The target is the copper chaperone PCu(A)C from Acidisphaera, possibly a single domain of it: MTVRPRFRQVRGRAARALFATGAAALIGTAALAAEPGLTVTDGWLRVIIAGRPAAGYFTVRNDGATPRVLNGARSPACGSLMLHRSTEAGGQERMEMVATATVPAHGTLRFTPGDYHLMCMQPTAAVRPGAKVPVTLTFADGGTVSGNFMVRGAKGQ

The starting binder is a nanobody of 126 residues: DVQLVESGGGLVQAGGSLRLSCAASGFTSSNSDDYWGRQAPGKGREWVSGISPSGRITAYASSVKGRFTISRDNAKNTLYLQMNNLKPEDTALYYCVKLTSDYLNREDDPIFYLYWGQGTQVTVSS

A model of the two together, with the target as the first chain:
């Protein structure tokens, strides 16, 4: 099952700082700042029972001035890779598919046990503890970011 | 003890419509994400659509978006797929899927279960 990706490249660009001083003073520099963008870190998949769906976790950082809306994910190691969130209902934890998750401007969003997670359905044999699995996150504005997610067993292996 | 039984498939001409149903039994709650998948002859399985437990969140493969509508009736434990403007490439075995979780008294460490129906055949003639 594939959510249709929206492809819009996030371009890095330089921010400029200009200093104007007298001829004997500092010439302002066109300082380059990294273009506001997305970074994925600490990606991992948890495999509790081999062959069953695996949960995925990560941190994504948005250095840009506007919120970014995560709306999908994919991996060649998963039949589908979908956004979920754990919620409480009737005193019990449960999970539910969600359409999006927002990464705040100048902020982060954590996918962490007990909260947001990816669900890797029909994982391939590549999803085994100790392996690395490529994952691509997709955003509503067409941007993407990829990372290698470490596969861990039930006890953090 | 748990069962998923699909119905509503058949032979239809291109441009026609079908409504698939998936009856669930042996489940103690409607707390599952439900999906439709399909498998065309000689091809791998393809996810078609998904729906959250409440029915509020839906998703579709790009090849069916705008033509297919997923829905659920939790009082009847039944999942539906309304398929409109059918094309020959929609010919496949269609099956429903339930994704459930069990937290095993651990807040952040669920075990996930994937249940499958046997499928109902949809054949679209040109």
């Amino acid at each position: 099952m594939t959510v249709r990706p929206r492809f819009r490249q996030v371009r890095g660009r330089a921010a400029r700082a200009l200093f104007a001083t007298g001829a004997a003073a500092l010439i302002g520099t066109a300082a380059l700042a990294a273009e506001p963008g997305l970074t994925v870190t600490d990606g991992w998949l948890r495999v509790i029972i081999a062959g069953r769906p695996a949960a995925g976790y990560f941190t994504v950082r948005n250095d840009g001035a506007t919120p970014r809306v995560l709306n999908g994910a994919r991996s060649p190691a998963c039949g589908s890779l979908m956004l979920h969130r754990s919620t409480e209902a009737g005193g019990q934890e449960r999970m539910e598919m969600v359409a999006t998750a927002t990464v705040p401007a100048h902020g982060t969003l954590r996918f962490t046990p007990g909260d947001y997670h990816l669900m890797c359905m029909q994982p391939t044999a590549a999803v085994r503890p100790g392996a690395k699995v490529p994952v691509t996150l997709t955003f509503a504005d067409g941007g993407t970011v990829s990372g290698n997610f470490m596969v861990r067993g039930a006890k953090g292996q | 003890d748990v069962q998923l039984v699909e119905s509503g498939g058949g032979l239809v001409q291109a441009g026609g419509s079908l409504r698939l149903s998936c009856a669930a039994s042996g489940f103690t709650s409607s707390n599952s994400d439900d999906y439709w998948g399909r498998q065309a002859p000689g091809k791998g399985r393809e996810w078609v659509s998904g729906i959250s437990p409440s029915g509020r969140i839906t998703a579709y493969a790009s090849s069916v978006k705008g033509r297919f509508t997923i829905s659920r009736d939790n009082a009847k434990n039944t999942l539906y797929l309304q398929m409109n403007n059918l094309k020959p490439e929609d010919t496949a075995l269609y099956y429903c899927v339930k994704l459930t979780s069990d937290y095993l008294n651990r807040e952040d460490d669920p075990i996930f279960y994937l249940y499958w129906g046997q499928g109902t055949q949809v054949t679209v003639s040109s």

The site lies across several strands of the target and their adjoining loops. It is rich in methionine, with Met82, Met95, Met97, Met119 and Met121 offering a nonpolar surface alongside Pro53 and His84, and it also includes the charged Arg46, Arg52, Glu93, Arg94 and Glu96. The nanobody meets it with all three CDR loops and part of its framework. Residues are numbered sequentially along each chain, without an antibody scheme.

Every structure and binding outcome here is computed rather than measured. Each design makes one or two swaps in the template, the best binder so far, and only an improvement replaces that template.

Incorporating L99I and I111W, both in CDR3, is predicted to reduce affinity. In the template, the binder's Leu99 rests against the target's Pro53, Met95, Met119 and Met121, and its Ile111 against target Ile48. The variant cannot be placed reliably, so its contacts are unknown. Isoleucine branches closer to the backbone than leucine and tryptophan adds considerable bulk, so either swap could disturb the fit.

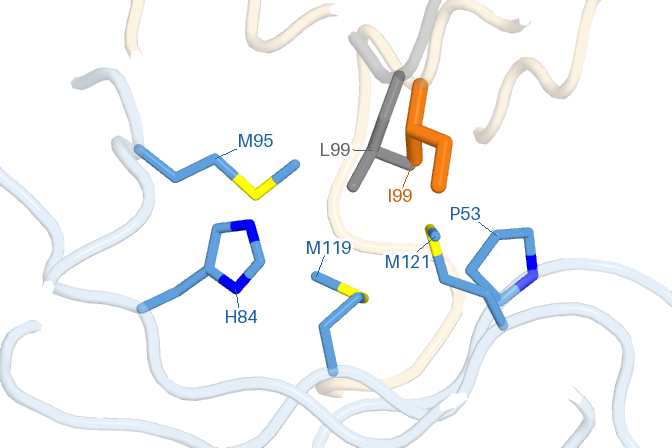
L99I is laid onto the template's pose, with the old side chain in gray, the new one in orange, and target Pro53, His84, Met95, Met119 and Met121 in blue. The close-ups each come from a single predicted structure, whose polar contacts are dashed; the discussion ignores those that don't recur across predictions.

On this prediction, L99D alone would make binding far weaker. Again, no dependable arrangement of the complex emerges. The likely cause is that aspartate removes leucine's hydrocarbon surface and puts a charge among the target's methionines, which offer little to compensate for the water it must shed.

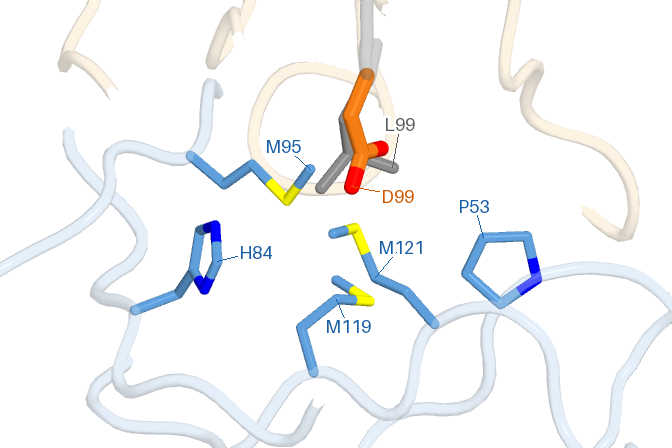
L99D is superimposed on the template's pose among target Pro53, His84, Met95, Met119 and Met121.

Carrying D108V in CDR3, the modelled complex appears about as stable as the template's. The binder's Asp108 lies against target Pro113, which valine only grazes, while the neighbouring binder Asp109 gains a hydrogen bond to target Tyr57. The charge at position 108 seems dispensable in this template.

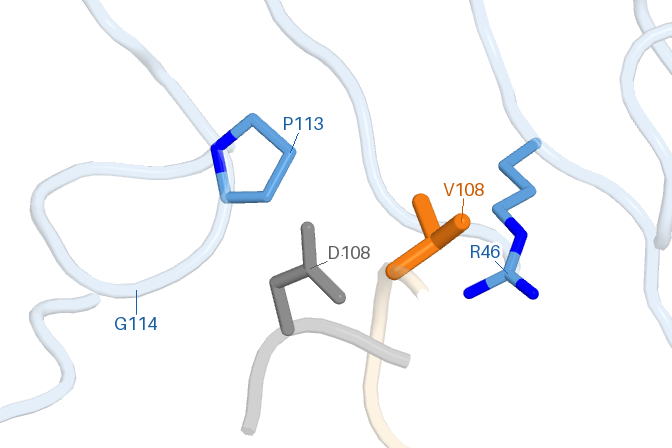
D108V is shown with target Arg46, Pro113 and Gly114.

The I51V variant's predicted affinity is essentially maintained. Isoleucine and valine at this CDR2 position both make only glancing contact with target Met97, so removing a carbon changes little at the interface.

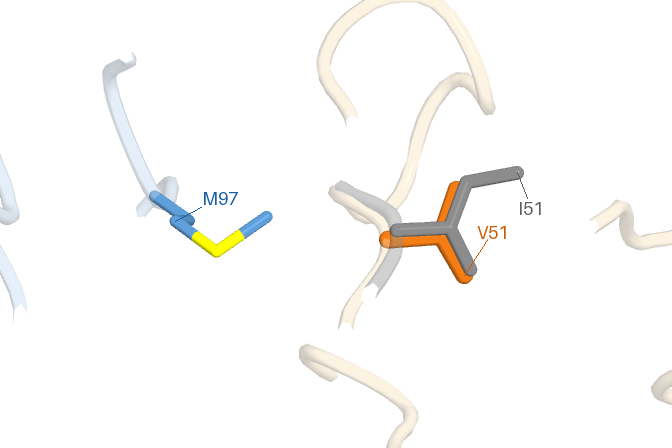
I51V is shown beside target Met97.

Incorporating I57F in CDR2 is expected to leave affinity much as it is. The binder's Ile57 lies along target Met97, Val98 and Ala99, whereas phenylalanine keeps Val98 and exchanges the others for Glu96. That glutamate also gains contact with binder Asp33 and a salt bridge with binder Arg56. The gains and losses appear to balance.

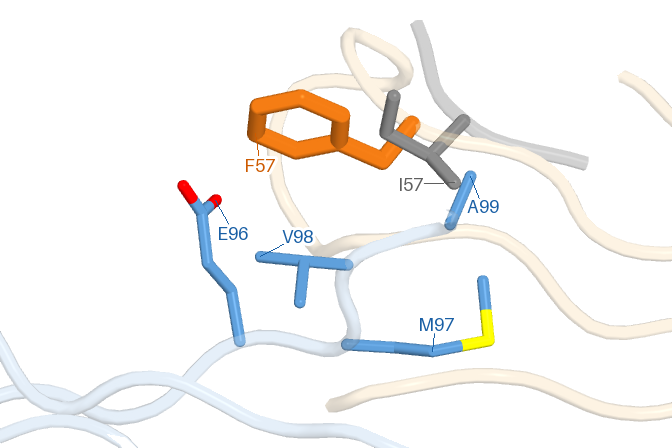
I57F is shown with target Glu96, Met97, Val98 and Ala99.

As modelled, D33T with L114Q would make binding little different. In CDR1, Asp33 hydrogen-bonds to target His84 and the backbone of Met97; threonine instead leans on His84 and bonds to the backbone of Met95. In CDR3, Gln114 keeps leucine's contact with target Pro53 and adds a hydrogen bond to the backbone of target Gln122. Elsewhere, binder Ile57 loses target Ala99, and binder Tyr103 its bond to target Ser86. The starting sequence remains the template.

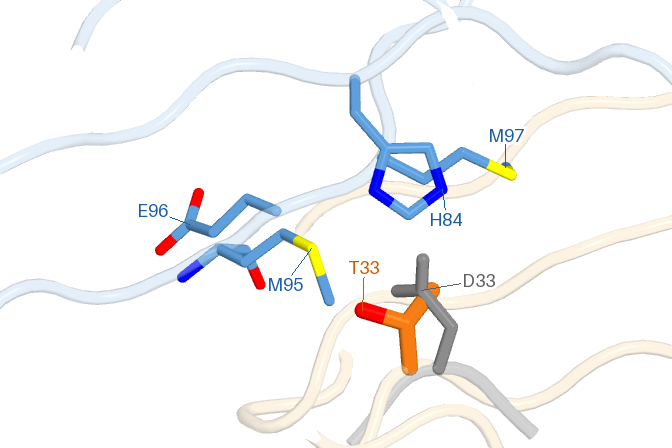
D33T is shown with target His84, Met95, Glu96 and Met97.

With G50P and R56S in CDR2, the computed complex appears more stable than the template's. The binder's Gly50 scarcely reaches target Met97, but the proline ring settles against both Met82 and Met97. Position 56 has no lasting contact with the target before or after, and binder Ser52 loses its contact with target Glu96. Added nonpolar packing is a plausible explanation, although the two swaps are not tested separately. Both enter the template.

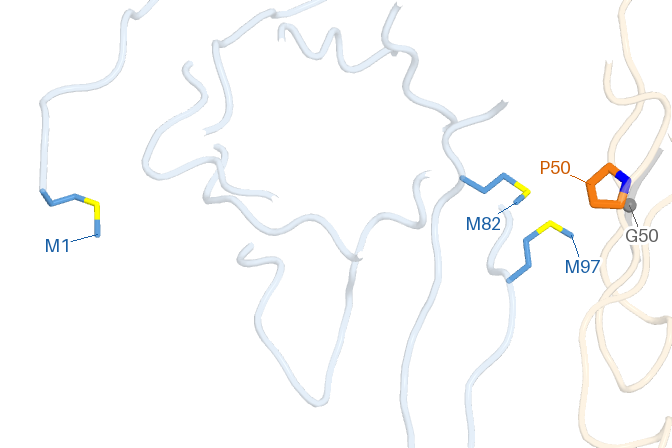
G50P is shown with target Met1, Met82 and Met97.

The S101A variant's computed affinity stays about the same. In the current template, Ser101 of CDR3 only brushes target Met95. Alanine makes fuller contact with that methionine, as does binder Ser32, but the extra packing brings no evident benefit and the serine is kept.

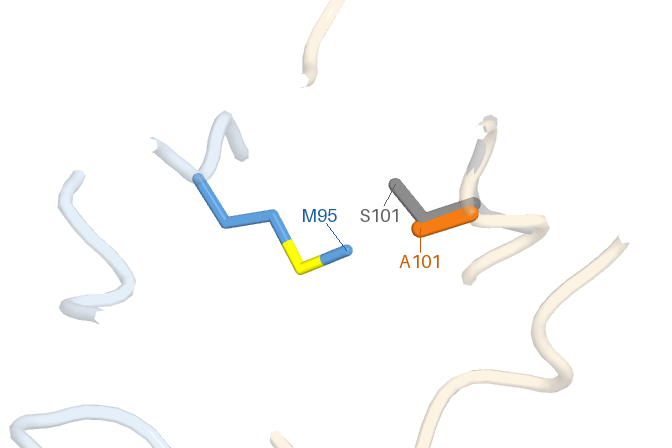
S101A is shown beside target Met95, with the earlier binder laid onto the new pose.

Incorporating P53R and L114D is predicted to boost affinity. The binder's own Pro53, in CDR2, touches target Glu96, whereas arginine lies against target Arg94 despite their like charges. At binder position 114, leucine meets target Pro53 and Met121, and aspartate retains only Pro53. Framework Trp47 gains a hydrogen bond to the backbone of target Gly79, and binder Tyr35 loses target Met82. These contacts do not readily explain the gain, though the new charges may suit the target's nearby Glu96 and Arg52. Both swaps are carried forward.

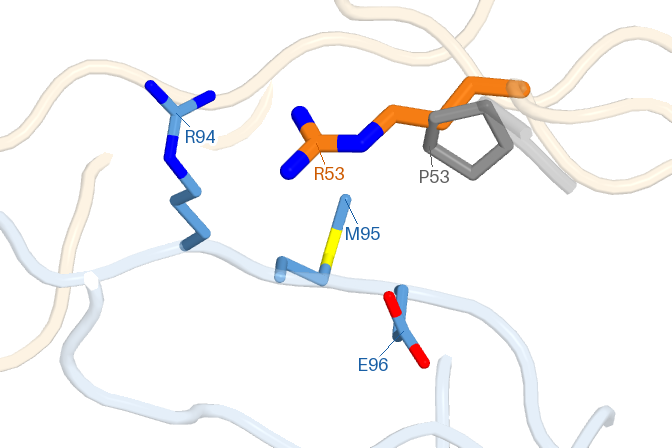
The binder's P53R is shown with target Arg94, Met95 and Glu96.

In this new template, L99D is predicted to make binding far weaker. The binder's Leu99 still sits against target Pro53, Met95, Met119 and Met121, and the aspartate variant has no trustworthy placement. The gains elsewhere apparently cannot offset a charge in this nonpolar patch.

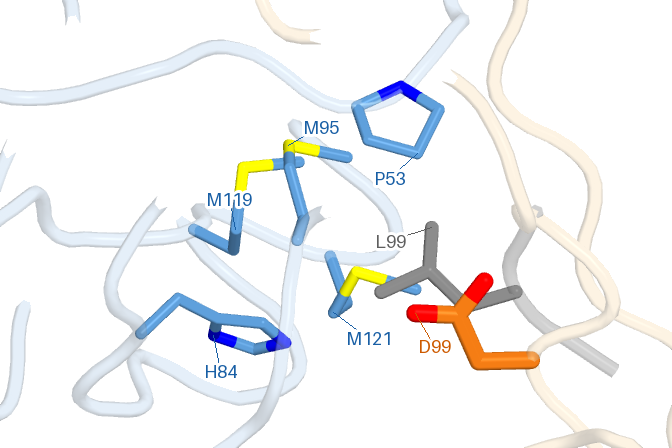
L99D is shown with target Pro53, His84, Met95, Met119 and Met121.

Carrying Y113T and D114S in CDR3, the modelled complex appears less stable than the template's. The binder's Tyr113 lies against target Arg52, and threonine replaces that packing with a hydrogen bond. Binder Ser114 only skims target Pro53 and Met121, where aspartate rests against Pro53. An aromatic ring and a negative charge are both good neighbours for arginine, so losing either could account for the decline.

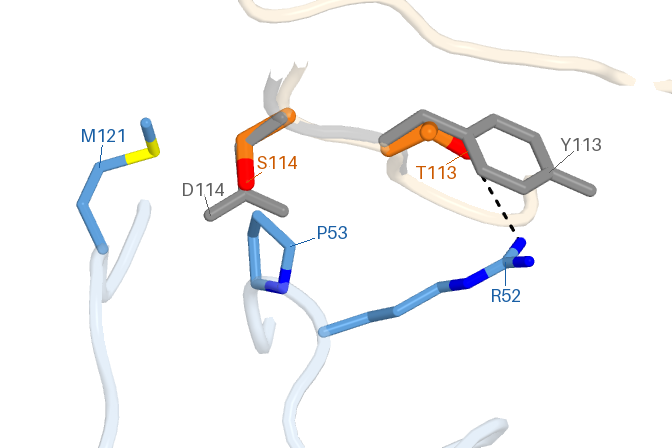
Y113T and D114S are shown with target Arg52, Pro53 and Met121.

For the variant with R106Y and D114M, predicted affinity falls sharply. The binder's Arg106 makes marginal contact with target Gln92, and tyrosine finds no regular partner. Binder Met114 still meets target Pro53, but the nanobody shifts on the site: its Leu99 loses target Pro53 and Met119, its Ile111 loses target Ile49, and its Phe112 gains a backbone hydrogen bond to target Arg52. The lost hydrophobic packing may explain the fall, though neither swap can be singled out as its cause.

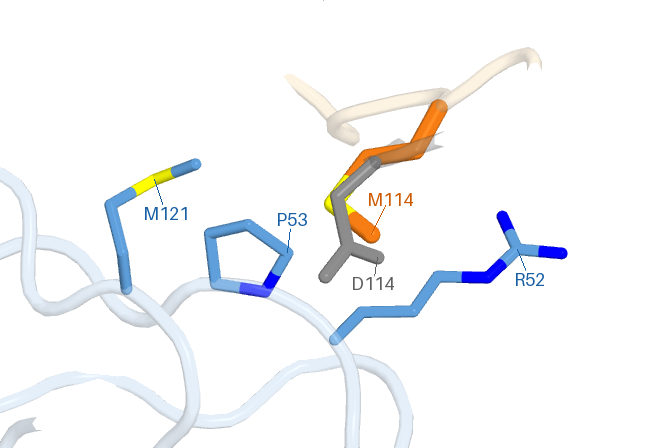
D114M is shown with target Arg52, Pro53 and Met121.

Incorporating I57V is expected to raise affinity. Valine preserves isoleucine's contacts with target Met97, Val98 and Ala99. Around it, binder Tyr35 gains contact with target Met97, while binder Ser52 and the backbone of Ser54 form hydrogen bonds to target Glu96. The smaller side chain may allow CDR2 to seat more closely without giving up any packing. Val57 joins the template.

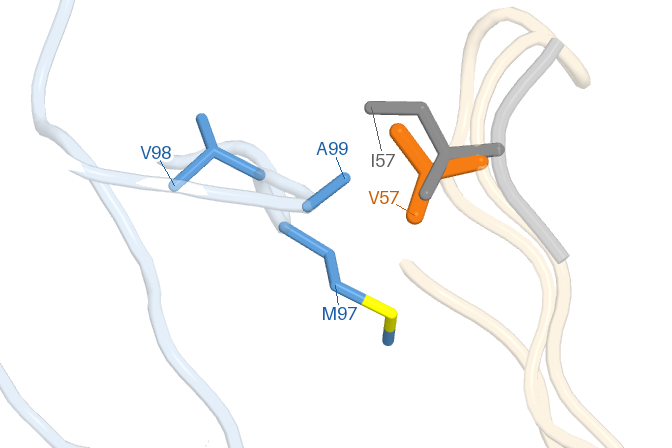
I57V is shown with target Met97, Val98 and Ala99.

On this prediction, D34S in CDR1 would make binding stronger. Neither aspartate nor serine makes sustained contact with the target, so the contacts do not explain the result. An indirect effect on loop shape or on the binder's charge is possible. Ser34 is carried forward.

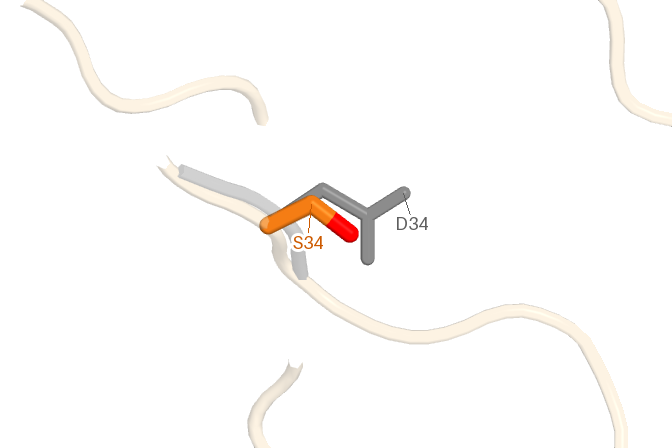
D34S is shown with no target residue close enough to be drawn.

With V57W and Y103H, the computed complex appears far less stable than the template's. Tryptophan touches target Met97, Val98 and Ala99 just as valine does, and histidine hydrogen-bonds to target Glu93 where tyrosine lies against it. The losses occur elsewhere. Binder Arg53 gives up the salt bridge it now has with target Glu96 and moves against Arg94, while binder Asp108 loses target Pro113 and a backbone hydrogen bond with Gly114. Tryptophan's bulk may displace the loops, but phenylalanine is tolerated here in the starting template, and the histidine may also contribute.

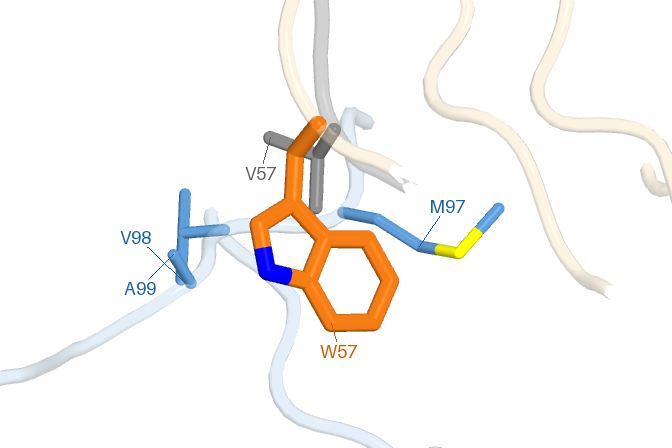
V57W is shown with target Met97, Val98 and Ala99.

The predicted affinity of the variant with P50L and L99D decreases greatly. In the template, binder Pro50 meets target Met82 and Met97, and binder Leu99 meets target Pro53, His84, Met95, Met119 and Met121. The variant's position on the target is too uncertain to describe. Since L99D alone is so damaging in earlier templates, this design says little about leucine at position 50.

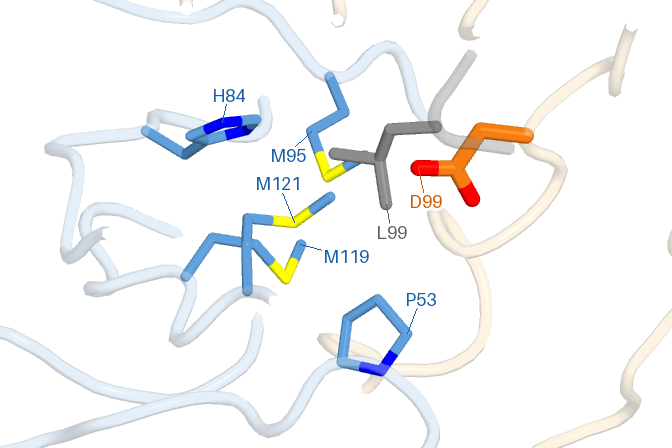
L99D, from the design that also carries P50L, is shown with target Pro53, His84, Met95, Met119 and Met121.

Incorporating L99D alone into the same template is predicted to reduce affinity severely. Once more, leucine's contacts with the methionine patch give way to a complex that cannot be modelled reliably. The aspartate is therefore sufficient for a large loss even with the binder's Pro50 intact, and the template is unchanged.

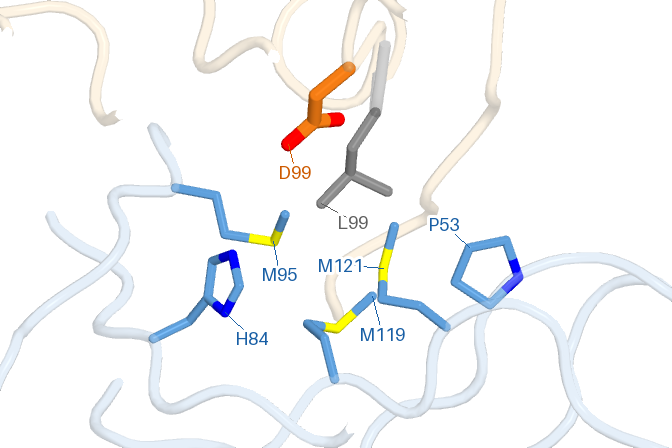
L99D is shown among target Pro53, His84, Met95, Met119 and Met121.

The best design overall carries D34S, G50P, P53R, R56S, I57V and L114D, and is predicted to bind far more strongly than the starting nanobody, through a confidently modelled interface.

Its sequence is: DVQLVESGGGLVQAGGSLRLSCAASGFTSSNSDSYWGRQAPGKGREWVSPISRSGSVTAYASSVKGRFTISRDNAKNTLYLQMNNLKPEDTALYYCVKLTSDYLNREDDPIFYDYWGQGTQVTVSS

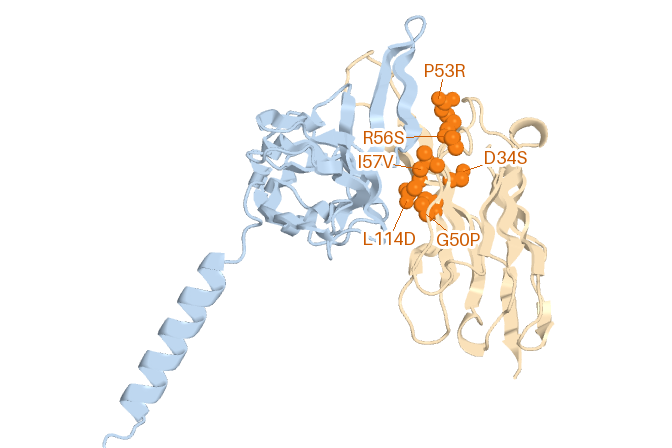
The whole final complex is shown with the target in pale blue, the binder in pale orange, and the side chains that differ from the start as orange spheres.

Against this target, the predictions favor a binder that covers the methionine-rich surface with well-fitted nonpolar side chains. The clearest case is Leu99, which meets target Pro53, His84, Met95, Met119 and Met121. Binder Phe112 shares much of that patch, though it is never varied. Proline at binder position 50, introduced together with Ser56, extends the cover to target Met82 and Met97. At position 57, a compact valine is preferred to isoleucine along target Met97, Val98 and Ala99.

Around this core, the predictions favor complementary charges and hydrogen bonds. In the final model, the binder's Ser52, Arg53 and Ser54 converge on target Glu96, and its Asp109 pairs with target Arg46. Target Arg52 forms a salt bridge with binder Asp114 and lies against binder Tyr113. The support for Arg53, Tyr113 and Asp114 comes from paired swaps, so their individual contributions are uncertain. Serine is preferred to aspartate at binder position 34, even without a direct contact.

The main thing to avoid is aspartate at binder position 99. The paired swaps also argue for caution with isoleucine at 99, with tryptophan at 57 or 111, and with replacing Tyr113 or Asp114. A new hydrogen bond is not in itself a sign of stronger predicted binding, since several designs gain one while losing packing and fare no better, or much worse.